Fitting a nanobody to Cas2

The starting design is a 112-residue nanobody set against the strands of bacterial Cas2, a CRISPR-associated endoribonuclease. All structures and effects on binding here are computed, and none has been tested experimentally.

Target: MSTRGWYLVAYDVRDDARLRRTAKLLEGYGERVQYSVFRCHLSTREEEKLRWDLTRLLVKEDGWLIVPVCESCIKRLRKRDTRAAWPEDPPGHVII

Starting binder: EVQLVESGGGLVQAGGSLRLSCVASGIISSKYGMAWYRQPPGNERDWVATIVSGLTIYADSVKGRFTVSRDNAKNTLYLQMNSLEPEDTATYYCWDGQRQIWGQGTLVTVSS

Numbering is sequential along each chain, not by an antibody scheme. In the binder's CDR1, K31 and G33 form backbone hydrogen bonds with target W64. In CDR2, T50, V52, S53 and I57 cover target A10, D12, V37 and G63 to L65. Framework Y37 and W47 rest on target L8 and V67 to V69, while W95 and Q100 of CDR3 reach target L65, I66, P68 and R51. Each trial mutates the best design so far, called the reference.

Introducing I51V/L55F into the binder decreases its predicted affinity. Binder I51 has no lasting target contact, and L55 only grazes target A10, Y11, S36 and V37. The variant cannot be placed reliably, so contacts do not explain the loss.

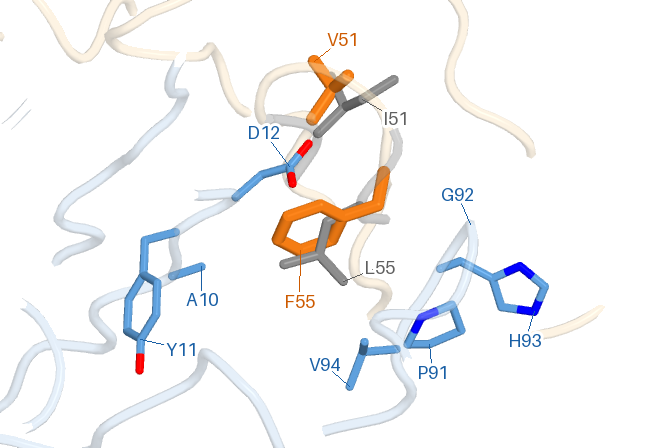
I51V/L55F near target A10, Y11 and D12, with old side chains gray, new ones orange and target residues blue. Throughout, dashed lines are the polar contacts of just the one model drawn; the discussion ignores those that don't recur across predictions.

The short version for G33N: likely much worse binding. The glycine bonds backbone to backbone with target W64, and with asparagine no dependable binding mode emerges. Such a close approach probably leaves little room for a side chain.

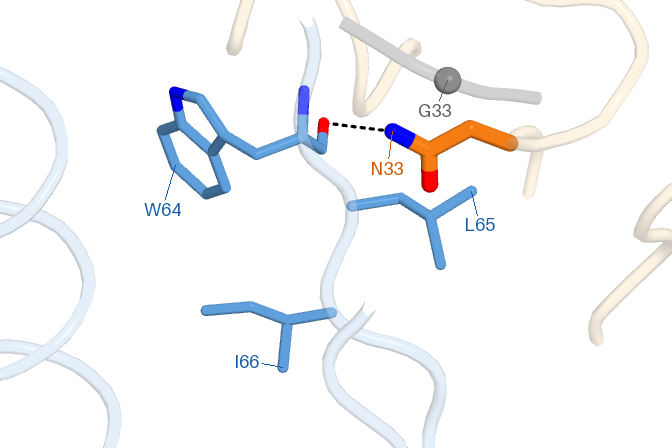
G33N beside target W64, L65 and I66.

Introduce I57Y and what you get is a steep decline in predicted binding. Isoleucine makes a nonpolar contact with target V37. The larger tyrosine may not fit there, though the variant's placement is too uncertain to tell.

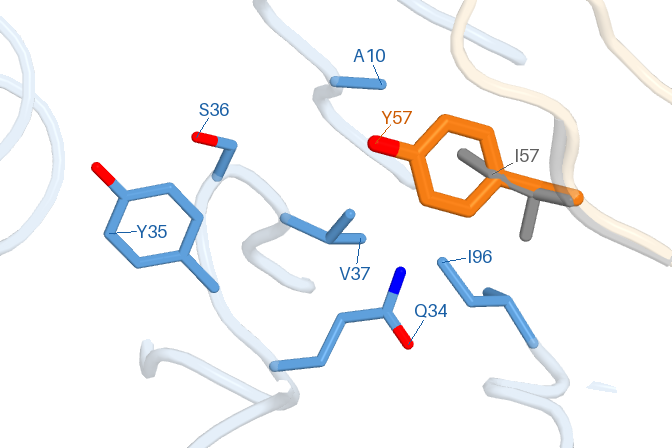
I57Y, overlaid on the earlier pose, near target Q34 to V37.

Following S53K, the binder is expected to bind more tightly. Serine touches only target D12, whereas lysine also lies against D62 and G63, and the backbone of binder G54 gains a hydrogen bond to D12. A long, positive side chain plausibly suits this acidic patch, although no salt bridge appears. S53K joins the reference.

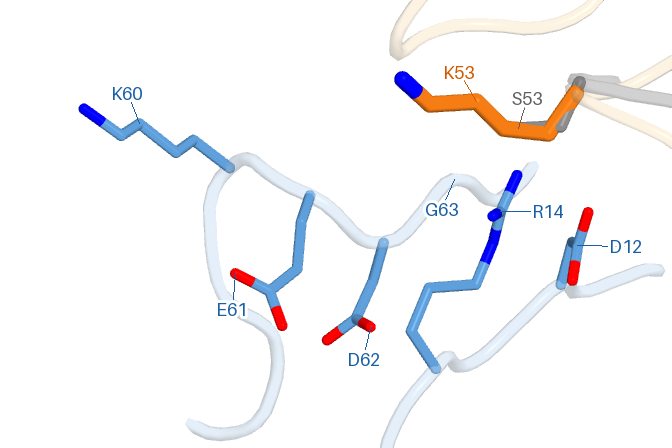
S53K among target D12, D62 and G63.

The K53H variant is predicted to engage the target less strongly than the reference. Histidine keeps lysine's packing partners and adds hydrogen bonds to target D12 and R14. However, binder V52 leaves target A10, and binder G54 loses its bond to D12. These neighboring losses may outweigh the new bonds, and lysine stays.

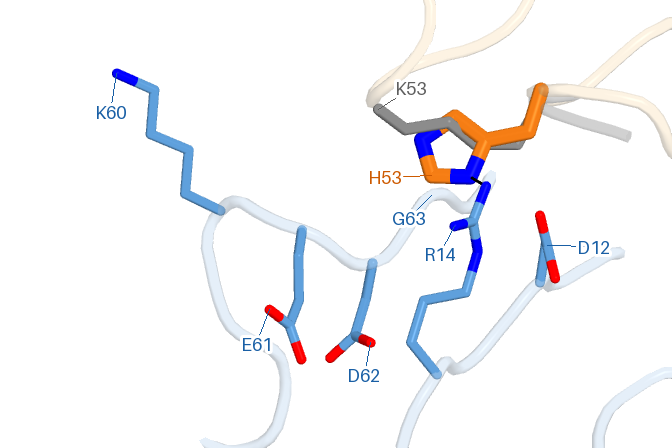
K53H with target D12, R14, D62 and G63.

Introducing V52R/K53N sharply lowers the computed affinity. In the reference, valine nestles against target A10, G63 and W64, and lysine against the acidic patch. The variant has no trustworthy pose. A long, charged arginine may be a poor fit for the valine's site, but the lysine is lost too.

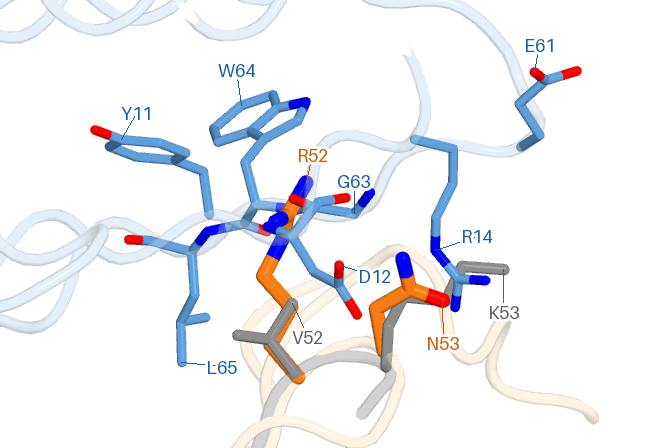
V52R/K53N, overlaid on the earlier pose, near target D12, G63 and W64.

For G33N/G54D, the short version is likely much weaker binding. Binder G33 now brushes target W64 and L65, and G54 bonds to target D12. No convincing complex forms in the model. G33N was already damaging alone, so any repulsion between the new aspartate and D12 remains conjecture.

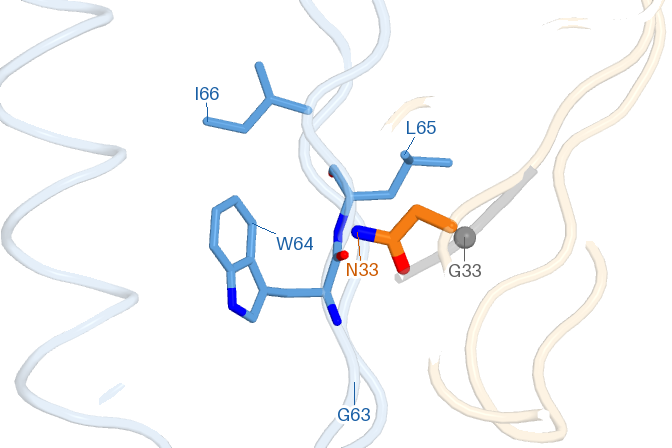
G33N, overlaid on the earlier pose, beside target G63 to I66.

Introduce G33D/V52M and predicted binding falls a long way, with no reliable placement. Aspartate would bring a charge next to target W64 and L65, and methionine would lengthen the side chain facing target A10 and G63. Either could crowd the interface.

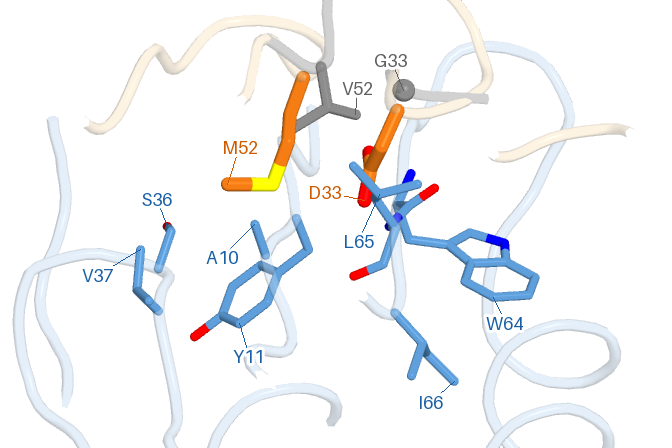
G33D/V52M, overlaid on the earlier pose, near target A10, W64 and L65.

Following K31G, the binder is predicted to hold the target more tightly. The reference lysine leans on target K60 and makes a backbone bond with W64, while glycine merely skims target G63. Binder Y32 and T50 also lose their packing against target W64 and L65, respectively. Lost contacts do not explain a gain, though separating two positive lysines may help. K31G is carried forward.

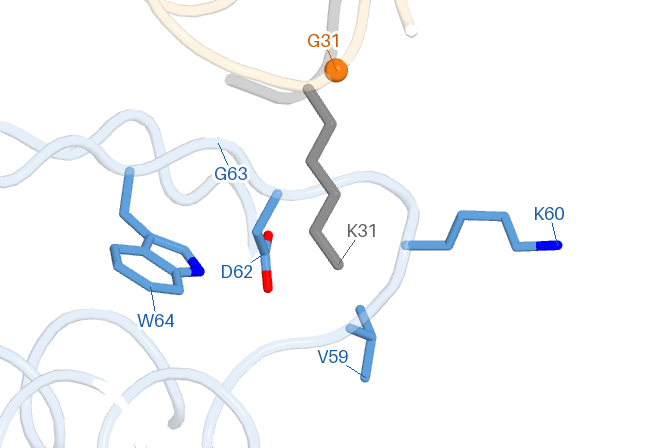
K31G near target K60, G63 and W64.

In the model, the T50N/Q100Y variant engages the target far less strongly than the reference. Threonine lightly touches target L65 and V67, and glutamine target E47 and R51. The variant sits differently, with asparagine bonding to target W52 and tyrosine to the backbone of target T55 and L58. These contacts belong to another pose and apparently do not make up for leaving the original one.

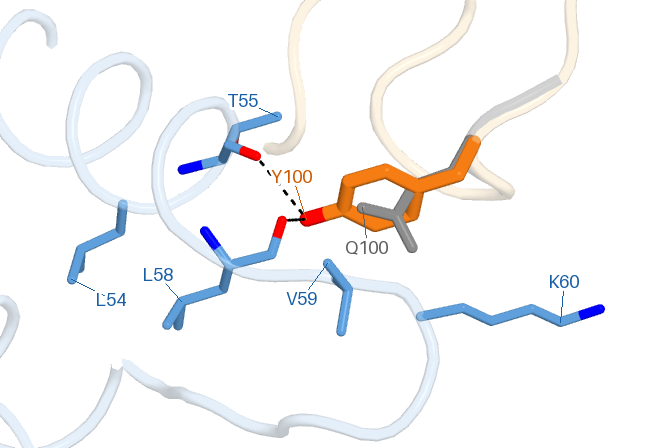
Q100Y near target T55, L58, V59 and K60, with the old binder overlaid on the new pose.

Introducing S29D/G97N reduces the expected affinity. Binder position 29 goes from no stable contact to a glancing one with target K60. At binder position 97, slight contact with target R51 and L65 becomes packing against L65 and hydrogen bonds to R51 and the backbone of W64 and I66. Binder G31, Y32 and T50 gain contacts too, so the contacts leave this decline unexplained.

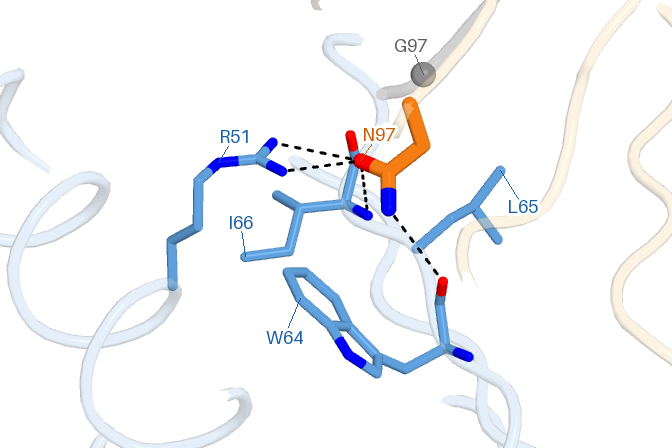
G97N with target R51, W64, L65 and I66.

The short version for T50I/W95Y: likely better binding. Isoleucine settles against target L65, which threonine only grazed, and tyrosine keeps tryptophan's contacts with target V67 and P68 while giving up L65. Binder V52 gains target Y11, and binder G97 and Q100 engage target R51, although binder W47 leaves V67. Nonpolar isoleucine may take over covering L65 as the smaller ring lets CDR3 settle, but neither mutation is tested alone. Both enter the reference.

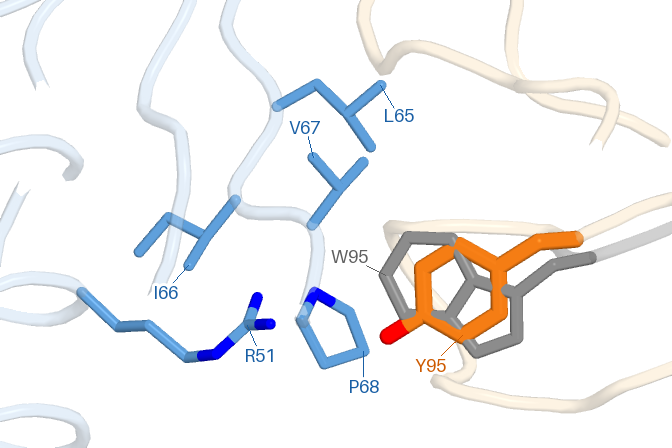
W95Y beside target L65, V67 and P68.

Introduce G31P/L55F and the prediction is an improvement in binding. Proline loses glycine's faint contacts with target D62 to W64, though it may stiffen CDR1. Phenylalanine keeps leucine's contact with target D12 and adds Y11, a reasonable partner for an aromatic ring. Binder K53 and G97 gain hydrogen bonds to the backbone of target E61 and I66, respectively, while some CDR2 packing against target V37, D62 and W64 is lost. Both mutations are kept. The earlier loss with L55F may therefore reflect I51V or the different background.

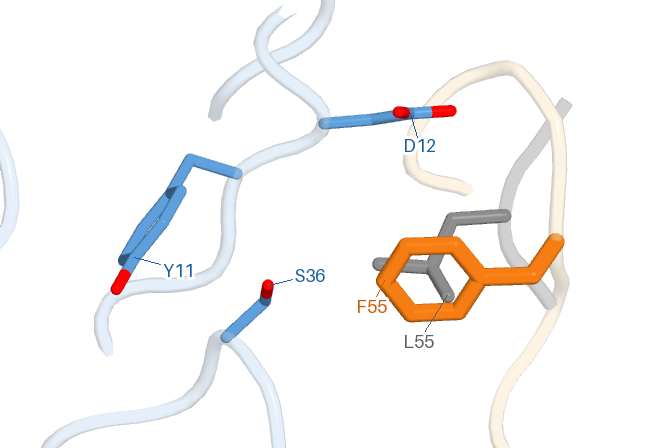
L55F with target Y11, D12 and S36.

Following G97S/Q100W, the binder is expected to bind less tightly. Like glycine, serine bonds to target R51 and I66, but the backbone-to-backbone pairing with I66 is gone. Tryptophan keeps glutamine's hydrogen bond to target E47 and loses the one to R51, as befits a side chain without a good acceptor. Binder Q98 also releases R51, so a weakened polar network may be the cost.

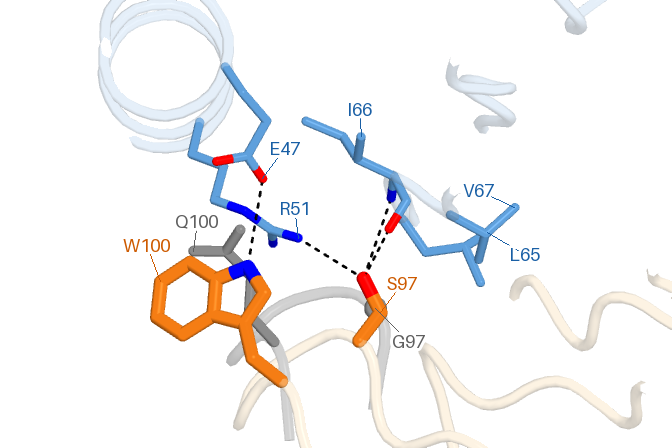
G97S/Q100W near target E47, R51, L65 and I66.

The G33F variant is computed to engage the target far more weakly than the reference. Glycine just touches target W64 and L65, and with phenylalanine the binder finds no credible seat. Polar and aromatic replacements both fare badly here, which suggests a need for glycine's small size or backbone freedom.

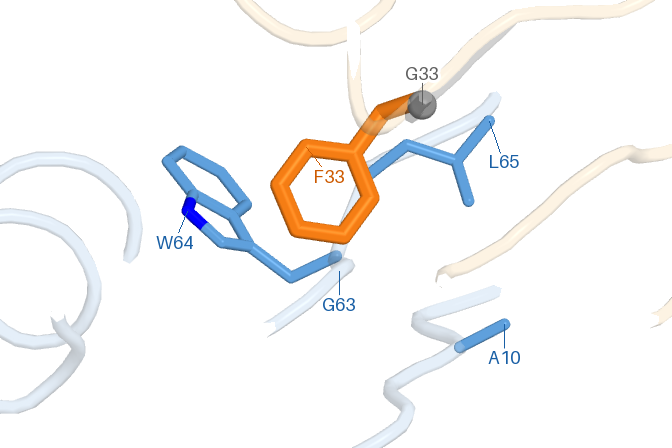
G33F, overlaid on the earlier pose, near target A10, G63, W64 and L65.

Introducing K53A/G97D lowers the modeled affinity. Alanine still touches target D12 but loses lysine's reach to E61. Aspartate forms a salt bridge with target R51 and lies against L65 and I66, yet glycine's backbone bonds disappear, as do the bonds from binder Q98 and Q100 to R51. The new charge pair seemingly cannot repay the combined losses.

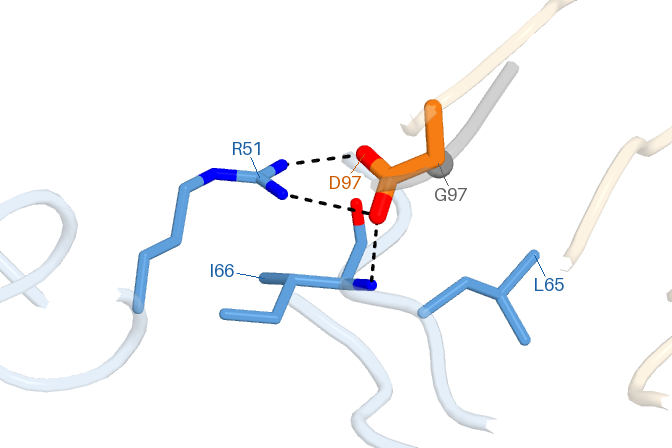
G97D with target R51, L65 and I66.

In short, G97N/Q98S likely means far worse binding. Asparagine bonds to target R51, W64 and I66 but lacks glycine's backbone pairing with I66. Binder Q98 bonds to R51 and W64 and rests against W64, whereas the shorter serine holds no steady contact. That loss may be why this pair costs more than S29D/G97N did, though the references differ.

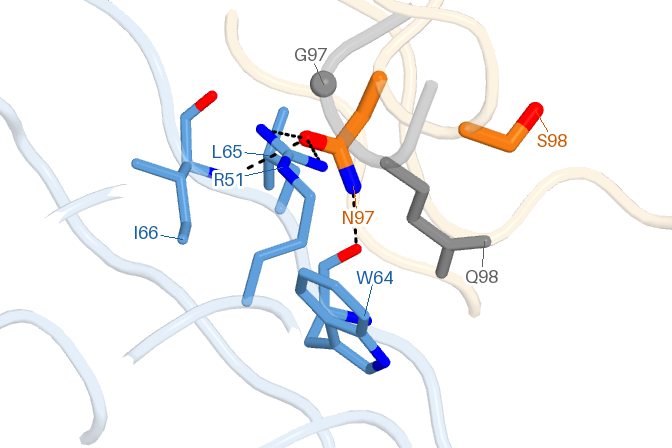
G97N/Q98S near target R51, W64, L65 and I66.

The best design overall is K31P/T50I/S53K/L55F/W95Y relative to the start. It is predicted to bind far better than the starting nanobody, and its interface is modeled with confidence.

Final binder: EVQLVESGGGLVQAGGSLRLSCVASGIISSPYGMAWYRQPPGNERDWVAIIVKGFTIYADSVKGRFTVSRDNAKNTLYLQMNSLEPEDTATYYCYDGQRQIWGQGTLVTVSS

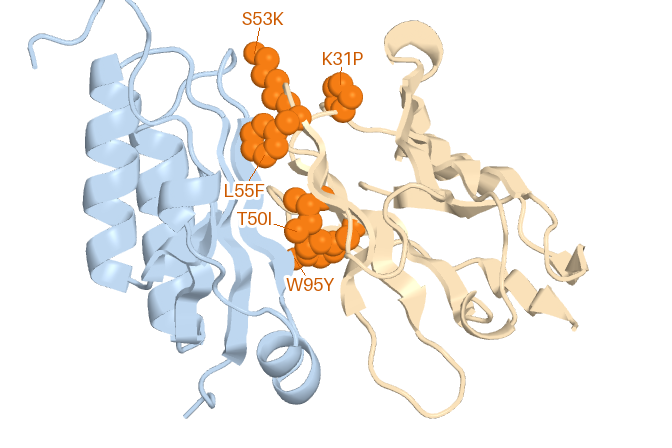
The final complex, with the target pale blue, the binder pale orange and side chains that differ from the start as orange spheres.

The predictions favor a nonpolar center, with binder Y37, W47, I50, Y95 and W102 covering target L8, L65 and V67 to V69, flanked by a salt bridge from binder D46 to target R76. Around target A10 to D12 and E61, they favor a CDR2 with compact valine at 52, long, positive lysine at 53, glycine at 54 and aromatic phenylalanine at 55. In CDR3, they favor glycine at 97 for backbone pairing with target I66, and glutamines at 98 and 100 for hydrogen bonds to target E47, R51 and W64. Binder position 31 needs no target contact. Many of these preferences rest on paired mutations, and the contacts of binder Y37, D46, W47 and W102 were never probed by mutation.

The predictions argue against a side chain at binder position 33 or tyrosine at 57 and, less directly, against longer residues at 52, any side chain at 97 or a shorter one at 98. They also warn against adding a hydrogen bond or salt bridge at the expense of the backbone bonds around it.